Designing a nanobody against an ATP-cone domain-containing protein

Target sequence: MTLVVKRKGRKEAFDEKKLYASIFAACQECGLENEKSEHISEKIVHELNAHLKDRHEVNSTEIFGFVIEKLARLNEAVAFMYETHRDLVRS

Starting nanobody sequence: QVQLQESGGGLVQAGGSLRLSCAASGQTSNIRKAGWFRQAPGKEREFVALIVMREDRTYYADSVQGRFTISRDNAETTVYLQMNSLKPEDTAVYYCAAKQRSPDGGYRYTTYWGQGTQVTVSS

The predicted pose of the binder on its target:
């Protein structure tokens, strides 16, 4: 089980379902079809899980950067939309 | 800090055209991406168009593909949205957004939003 270390040091378990939902929502806001949205979301979650294999802890900033980089290679608009949601929470 | 100001909105008949402008002021260096989003009453904000400044690459929502064109000036301080063949469904407040890369490097961006400009397309 990998723990996510938040900006202020708080730790929580990595929740791949929340990540999937966030990516899927960004795809839907870009007007992508359900099938393509599912494909992108599954691919990013799969790649992140592989990246985190055997990791005990990871900073949330590393996860965010990984997701943005992979999304941008697949679809720049989805990456932009995903960042927009995260940036509204970050200051 | 960067301030974004949209202009060019208004009332137009279906089939007509409008050009929106988004002017950036302040410390505008390192703006890497800019886009247009829209929100109709009672709906979620939706993506319209995006431009990646360095590569001049553009992306569009399917609902506007072939009708809208995003572009920018050479100084990269103004972004435009040319809207052709407008439909009543395009009625919304249009927001400009820009992402400025952190001067410290890395993957961090600061996102700026304009206050919005109303576009109303009558049938």
């Amino acid at each position: 089980m990998t723990l996510v270390v938040k900006r202020k040091g708080r730790k929580e378990a990595f929740d791949e379902k929340k990540l999937y939902a966030s990516i899927f929502a960004a795809c839907q806001e870009c007007g992508l079809e359900n099938e393509k949205s599912e494909h992108i979301s599954e691919k990013i979650v799969h790649e992140l899980n592989a990246h985190l294999k055997d990791r005990h802890e990871v900073n949330s900033t590393e996860i965010f950067g990984f997701v943005i980089e992979k999304l941008a290679r697949l679809n720049e608009a989805v990456a932009f939309m995903y960042e927009t949601h995260r940036d509204l929470v970050r200051s | 800090q960067v301030q974004l100001q949209e202009s060019g909105g208004g009332l137009v008949q279906a089939g007509g055209s409008l050009r929106l402008s988004c002017a950036a002021s302040g410390q505008t260096s390192n703006i890497r991406k800019a886009g247009w989003f829209r929100q109709a009453p009672g709906k979620e904000r939706e993506f319209v168009a995006l431009i990646v400044m360095r590569e001049d690459r553009t992306y569009y929502a399917d609902s506007v593909q072939g009708r809208f064109t995003i572009s920018r000036d050479n100084a990269e301080t103004t972004v435009y949205l040319q809207m052709n063949s407008l439909k009543p469904e395009d009625t919304a407040v249009y927001y400009c957004a820009a992402k400025q890369r952190s001067p410290d490097g890395g993957y961090r961006y600061t996102t700026y939003w304009g206050q919005g400009t109303q576009v109303t397309v009558s049938s």

The site is a largely helical face of the target, where F80 and M81 offer hydrophobic surface near the acidic E76 and E83. The nanobody initially covers it with framework residues and all three CDR loops. Numbering is sequential along each chain, without an antibody scheme, and substitutions always refer to the binder. All structures and binding changes here are a computational model's predictions, not measurements. Each trial modifies the running best and is compared with it.

Trial 1. What does K99V/R108D/Y109R do to CDR3? K99 lies against target F80 and E83 and forms salt bridges with E83 and D87, R108 has no steady contact, and Y109 grazes E83. Prediction: The set is predicted to be strongly beneficial and becomes the running best. V99 retains the packing, while D108 skims target T61. R109 rests on target I68 and E83 and pairs with E69 and E83, and binder K33 also gains a bridge to E83. Positive charge may be better placed at 109 than at 99, though no single substitution can be credited.

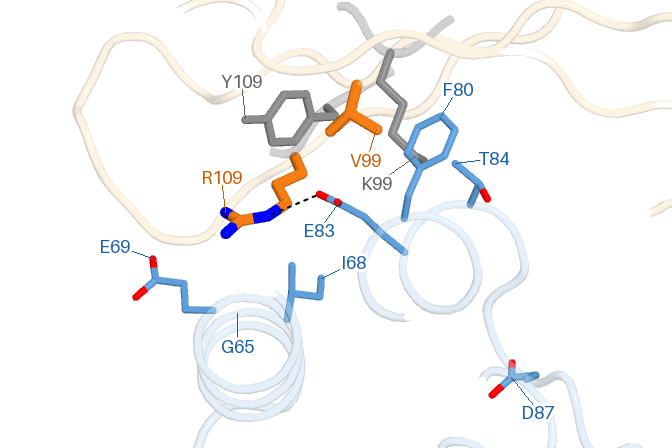
K99V and Y109R near target I68, E69, F80 and E83, with old side chains gray, new ones orange and target residues blue. Dashes in these pictures mark polar contacts in a single prediction; the description keeps to bonds found in a majority of the models.

Trial 2. How does Y59E/R101K/D108N fare? Y59 in CDR2 rests on target E76, while in CDR3 R101 pairs with target E69 and D108 grazes T61. Prediction: It is predicted to be deleterious. E59 hydrogen-bonds to the backbone of target A77, N108 still grazes T61, and K101 loses the salt bridge. That loss, and a new acid beside target E76, may outweigh the hydrogen bond.

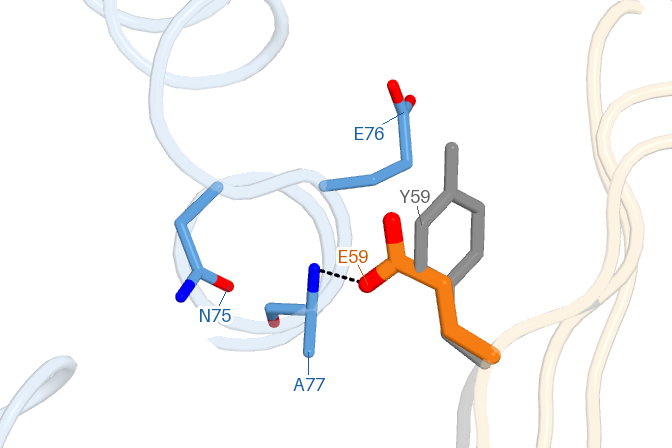
Y59E beside target N75, E76 and A77.

Trial 3. What follows from the aliphatic substitutions A34L/Y59V/Y107I? A34 in CDR1 skims target F80, Y59 lies on E76, and Y107 in CDR3 covers E62 and G65. Prediction: The combination is predicted to be deleterious. All these contacts persist, and I107 adds target T61, so the contacts do not explain the decline.

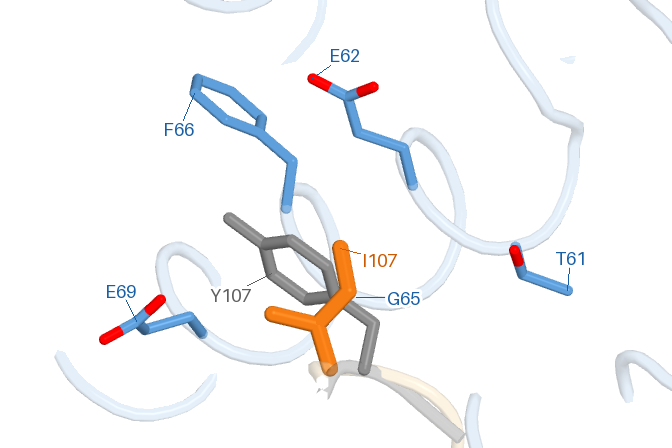
Y107I with target T61, E62 and G65.

Trial 4. What is the effect of A97F/R101K/D108Q, all in CDR3? A97 lightly touches target F80 and T84, R101 bridges to E69, and D108 grazes T61. Prediction: The effect is predicted to be strongly deleterious, and no reliable binding pose emerges. A phenylalanine may not fit where alanine already reaches the target helix, although the other substitutions could contribute.

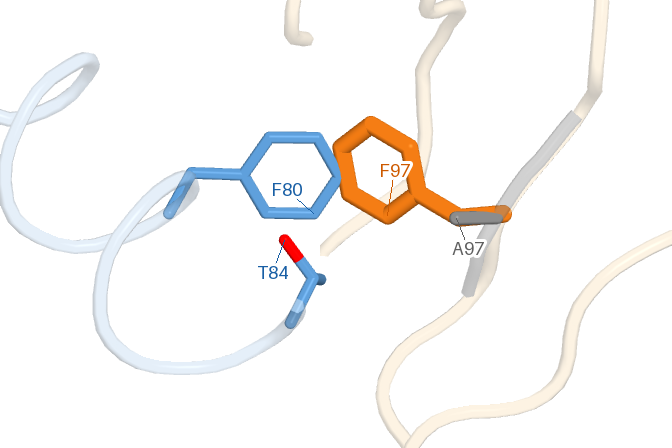
A97F near target F80 and T84, overlaid on the earlier design's pose.

Trial 5. How does the interface respond to L50F/Y107S/T111E? L50 in CDR2 sits against target E76 and F80, Y107 against E62 and G65, and T111 in CDR3 against T84. Prediction: This trial is predicted to be strongly deleterious, leaving the binder's placement uncertain. Possible causes include crowding at target F80, the missing ring at 107 and a new acid near target E83.

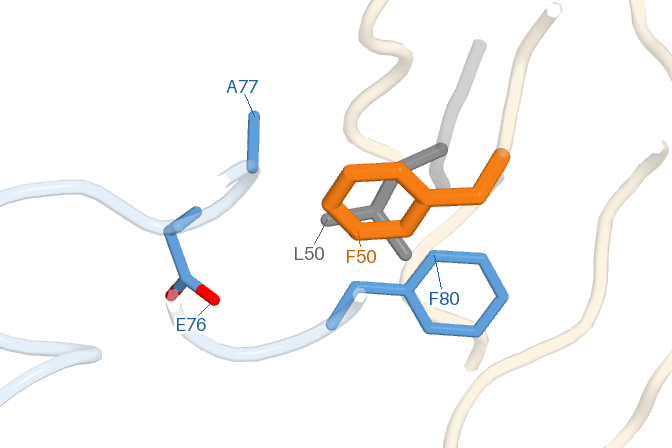
L50F beside target E76, A77 and F80.

Trial 6. Where does A34V/Y59W/R109Y lead? A34 grazes target F80, Y59 meets E76, and R109 contacts I68 and forms salt bridges with E69 and E83. Prediction: It is predicted to be strongly deleterious. V34 still grazes F80, and W59 extends to target A77. Y109 lies on target G65 and I68 and hydrogen-bonds to E69, but both bridges vanish, as do framework contacts with target H85. Added aromatic surface appears a poor exchange for charge pairing.

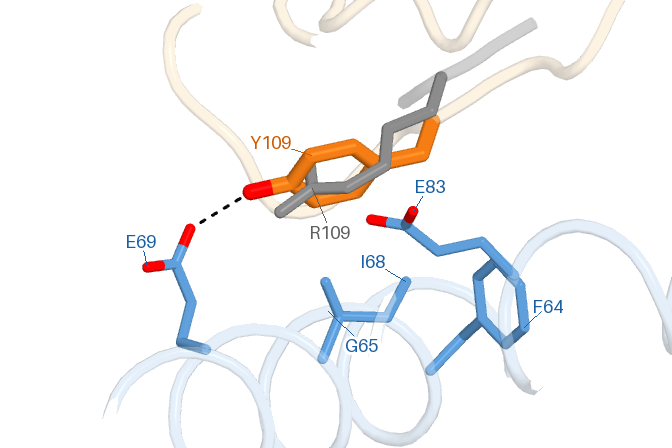
R109Y among target G65, I68, E69 and E83.

Trial 7. What happens with L50Y/V99I/T111N? L50 contacts target E76 and F80, V99 contacts F80 and E83, and T111 contacts T84. Prediction: The outcome is predicted to be strongly deleterious, with no dependable pose. All three side chains grow, two of them beside target F80, which suggests overfilling of a close-fitting patch.

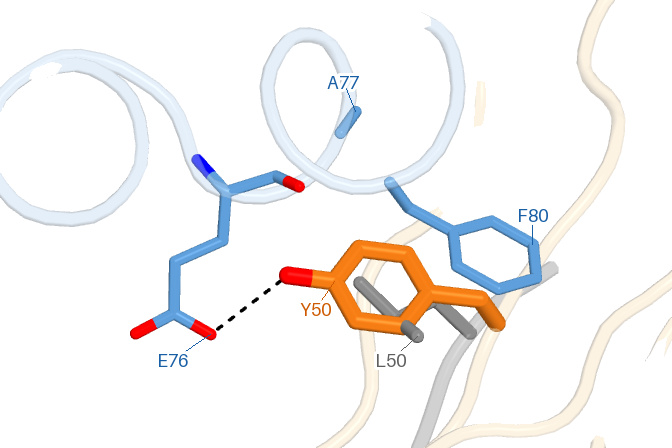
L50Y near target E76, A77 and F80.

Trial 8. How does V52K/G105D/T111S compare? V52 in CDR2 just reaches target E76, G105 in CDR3 has no steady contact, and T111 rests on T84. Prediction: The set is predicted to be beneficial and is carried forward. K52 lies along target E76 and forms a salt bridge with it, while binder K33 loses its own bridge there. D105 grazes target T61, and S111 still meets T84. A long, positive side chain plausibly suits E76 better than valine, although its effect is not isolated.

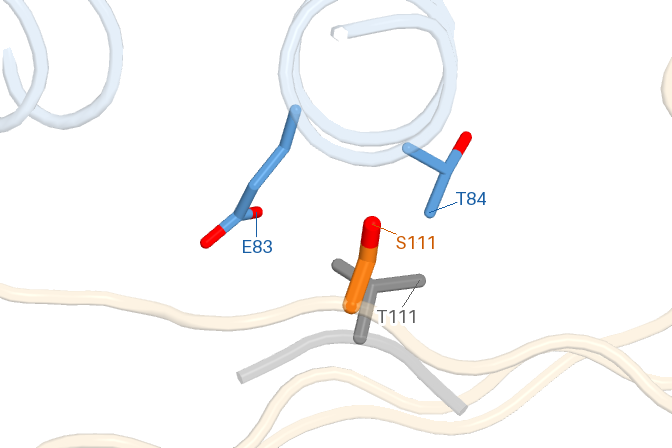
T111S beside target E83 and T84.

Trial 9. What comes of K33E/L50W/V99K? K33 in CDR1 lies on target F80 and pairs with E83, L50 touches E76 and F80, and V99 touches F80 and E83. Prediction: It is predicted to be strongly deleterious, and the binder cannot be placed with confidence. The starting design accommodates K99, so likelier causes are repulsion between binder E33 and target E83, and the bulk of W50.

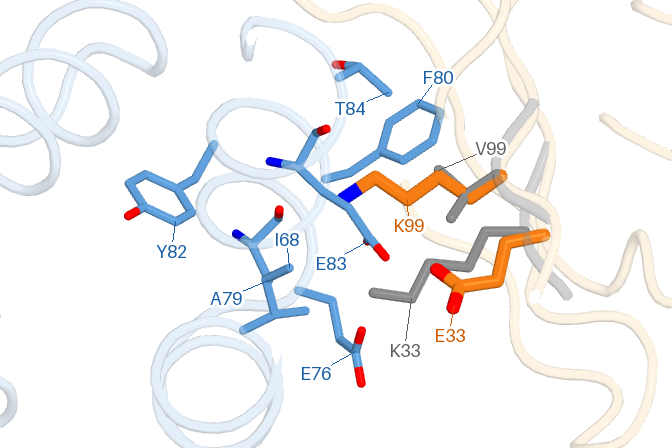
V99K and K33E near target E76, F80 and E83, overlaid on the earlier design's pose.

Trial 10. What does R32K/R54S/R57D do? None of these arginines, one in CDR1 and two in CDR2, steadily contacts the target in the running best. Prediction: The change is predicted to be neutral and is not kept. The replacements make no steady contacts either, which probably explains the indifference, though binder R109 loses a backbone hydrogen bond to target R86.

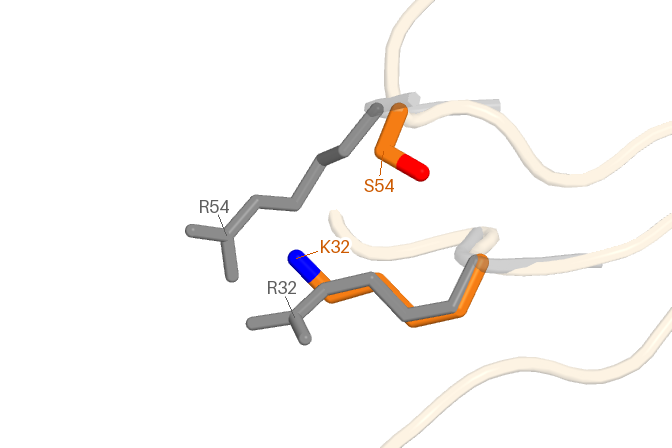
R32K and R54S, with no target residue close enough to be drawn.

Trial 11. What should be expected of A34M/R57D/S102D? A34 skims target F80, while R57 and CDR3 residue S102 have no steady partners. Prediction: This combination is predicted to be beneficial and becomes the running best. M34 still only skims F80, and neither aspartate engages the target. Elsewhere, binder K33 regains its bridge to target E76 and binder D108 gains one to target R86, while R109 stops packing against E83. The benefit may be indirect, arising from how the loops settle.

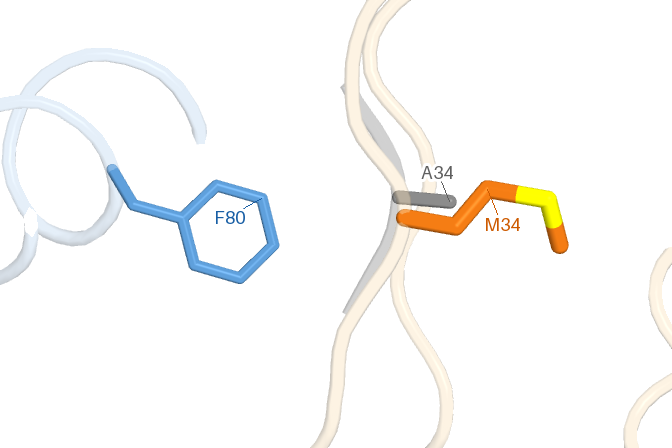
A34M next to target F80.

Trial 12. How does L50W/Y59D/S111L turn out? L50 rests on target F80, Y59 on E76 and S111 on T84. Prediction: It is predicted to be strongly deleterious, yielding no trustworthy pose. Extra bulk at 50 and 111 may hold the surfaces apart, and D59 could repel target E76.

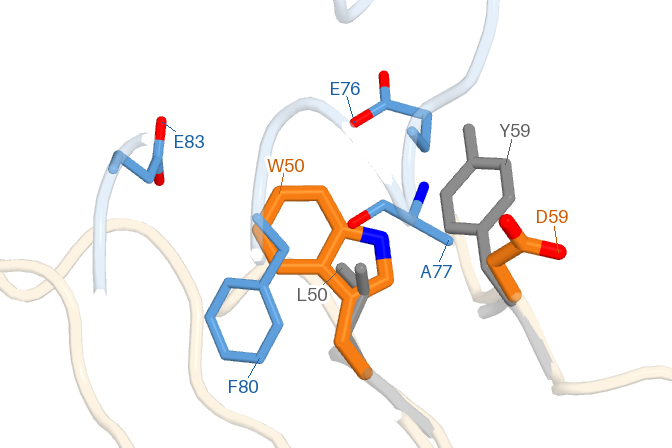
L50W and Y59D near target E76, A77 and F80, overlaid on the earlier design's pose.

Trial 13. What results from D105E/Y107R/D108N in CDR3? D105 now hydrogen-bonds to target T61, Y107 covers T61 and E62, and D108 touches T61 and pairs with R7 and R86. Prediction: The result is predicted to be deleterious. R107 meets target G65 and bridges to E69, but E105 has no steady contact and uncharged N108 merely grazes T61. The new bridge apparently cannot replace the interactions around target R7, T61 and R86.

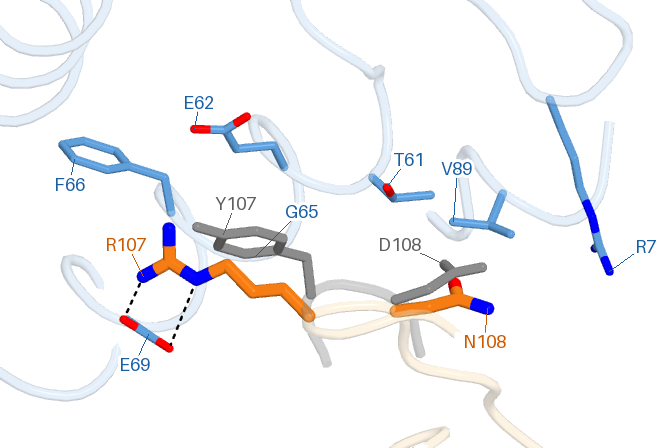
Y107R and D108N with target R7, T61, G65 and E69.

Trial 14. What does removing charges through K33Q/D105S/D108N do? K33 lies on target F80 and bridges to E76 and E83, D105 hydrogen-bonds to T61, and D108 pairs with R7 and R86. Prediction: The set is predicted to be strongly deleterious. Q33 keeps only the F80 contact, S105 loses its hold and N108 just brushes T61. Framework contacts with target H85 also disappear. Losing charge pairs in two separate regions probably accounts for the large drop.

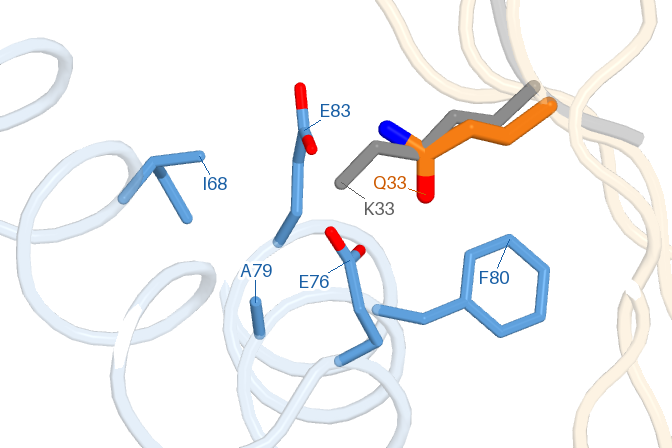
K33Q among target E76, F80 and E83.

Trial 15. How does Y59F/D108E/S111N perform? Y59 touches target E76, D108 touches T61 and bridges to R7 and R86, and S111 touches T84. Prediction: It is predicted to be deleterious. F59 and N111 keep their partners, and N111 adds a hydrogen bond to the backbone of target E83. However, E108 pairs only with R7, and binder D105 loses its bond to T61. Side-chain length may matter at 108 as well as charge.

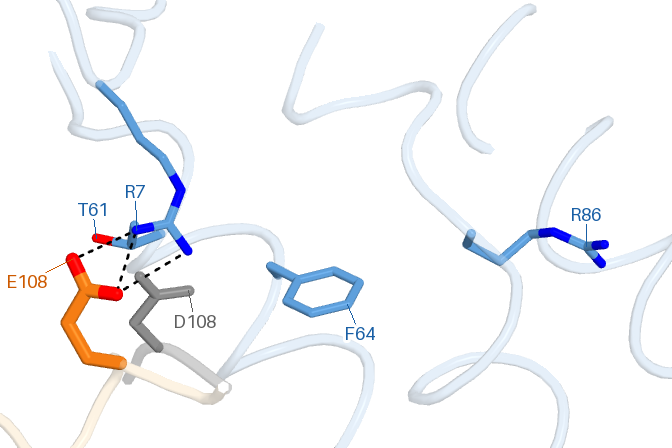
D108E near target R7, T61 and R86.

Trial 16. What is the outcome of L50P/Y59D/D105N? L50 contacts target F80, Y59 contacts E76, and D105 hydrogen-bonds to T61. Prediction: This trial is predicted to be strongly deleterious, and no convincing pose is found. Proline could distort the strand leading into CDR2 and weaken packing on F80, while D59 brings a like charge toward target E76.

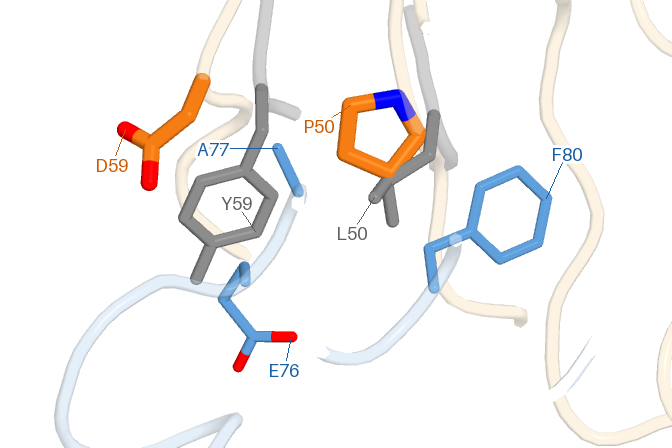
L50P and Y59D beside target E76, A77 and F80, overlaid on the earlier design's pose.

Trial 17. What about K33S/Y59R/D108E? K33 sits on target F80 and pairs with E76 and E83, Y59 rests on E76, and D108 pairs with R7 and R86. Prediction: The combination is predicted to be strongly deleterious, with the pose left unresolved. E108 still allows a pose in trial 15, which points toward the loss of K33, the arginine at 59, or the changes acting together.

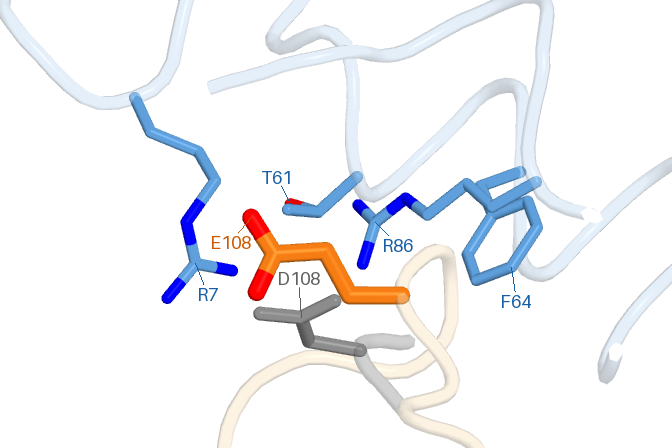
D108E with target R7, T61 and R86, overlaid on the earlier design's pose.

Trial 18. How does Y59Q/R109Y/S111V fare? Y59 lies on target E76, R109 makes a backbone hydrogen bond with R86, and S111 meets T84. Prediction: It is predicted to be strongly deleterious. Q59 hydrogen-bonds to target N75 and the backbone of E76 and A77, Y109 lies against I68, E83 and R86, and V111 shifts to E83. The hydrogen bonds from 109 to target R86 and from D105 to target T61 are lost. CDR3 may sit less well, but the contacts do not fully explain so large a decline.

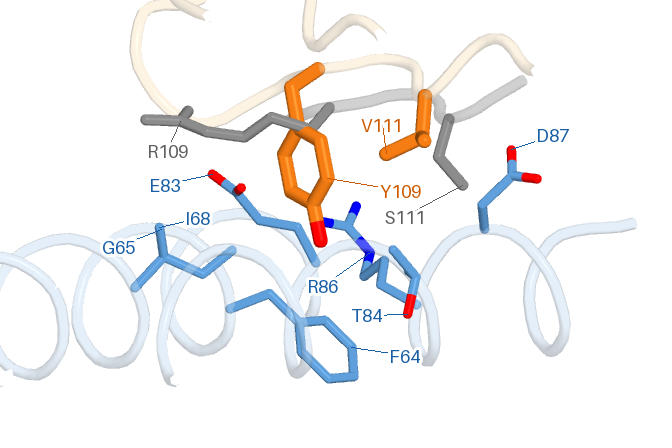
R109Y and S111V near target I68, E83, T84 and R86.

The best design overall comes from trial 11 and carries A34M/V52K/R57D/K99V/S102D/G105D/R108D/Y109R/T111S. It has a confidently modelled interface and is predicted to bind far better than the start.

Final sequence: QVQLQESGGGLVQAGGSLRLSCAASGQTSNIRKMGWFRQAPGKEREFVALIKMREDDTYYADSVQGRFTISRDNAETTVYLQMNSLKPEDTAVYYCAAVQRDPDDGYDRTSYWGQGTQVTVSS

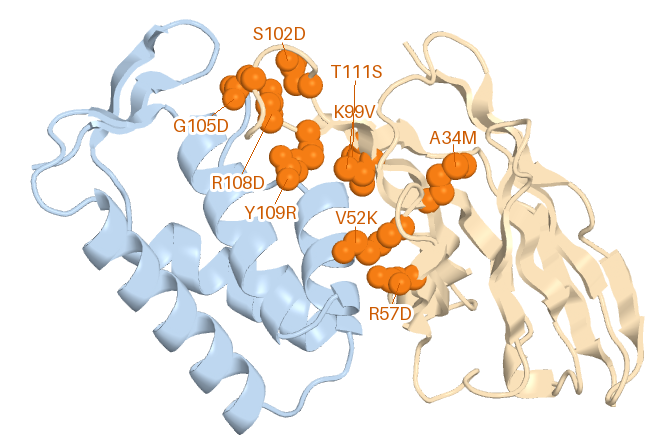
The final complex, with the target pale blue, the binder pale orange and side chains that differ from the start as orange spheres.

What does this target want from a binder? Since substitutions come in groups, each preference is an inference. The predictions favor a hydrophobic center around target F80, built from binder F37, F47, L50 and V99, with W113 and a small residue at 111 against target T84. Around it they favor matched charges: lysines at 33 and 52 for target E76, with K33 also reaching E83, and aspartate at 108 for target R7 and R86. D105 and Y107 hold the patch at target T61, and arginine is preferred to tyrosine at 109.

The predictions argue against aromatics or proline at 50, bulk at 97 or 111, removing the charge at 33, and neutralizing or lengthening D108. Y59 is best retained, since every set that replaces it does worse, even when new hydrogen bonds form.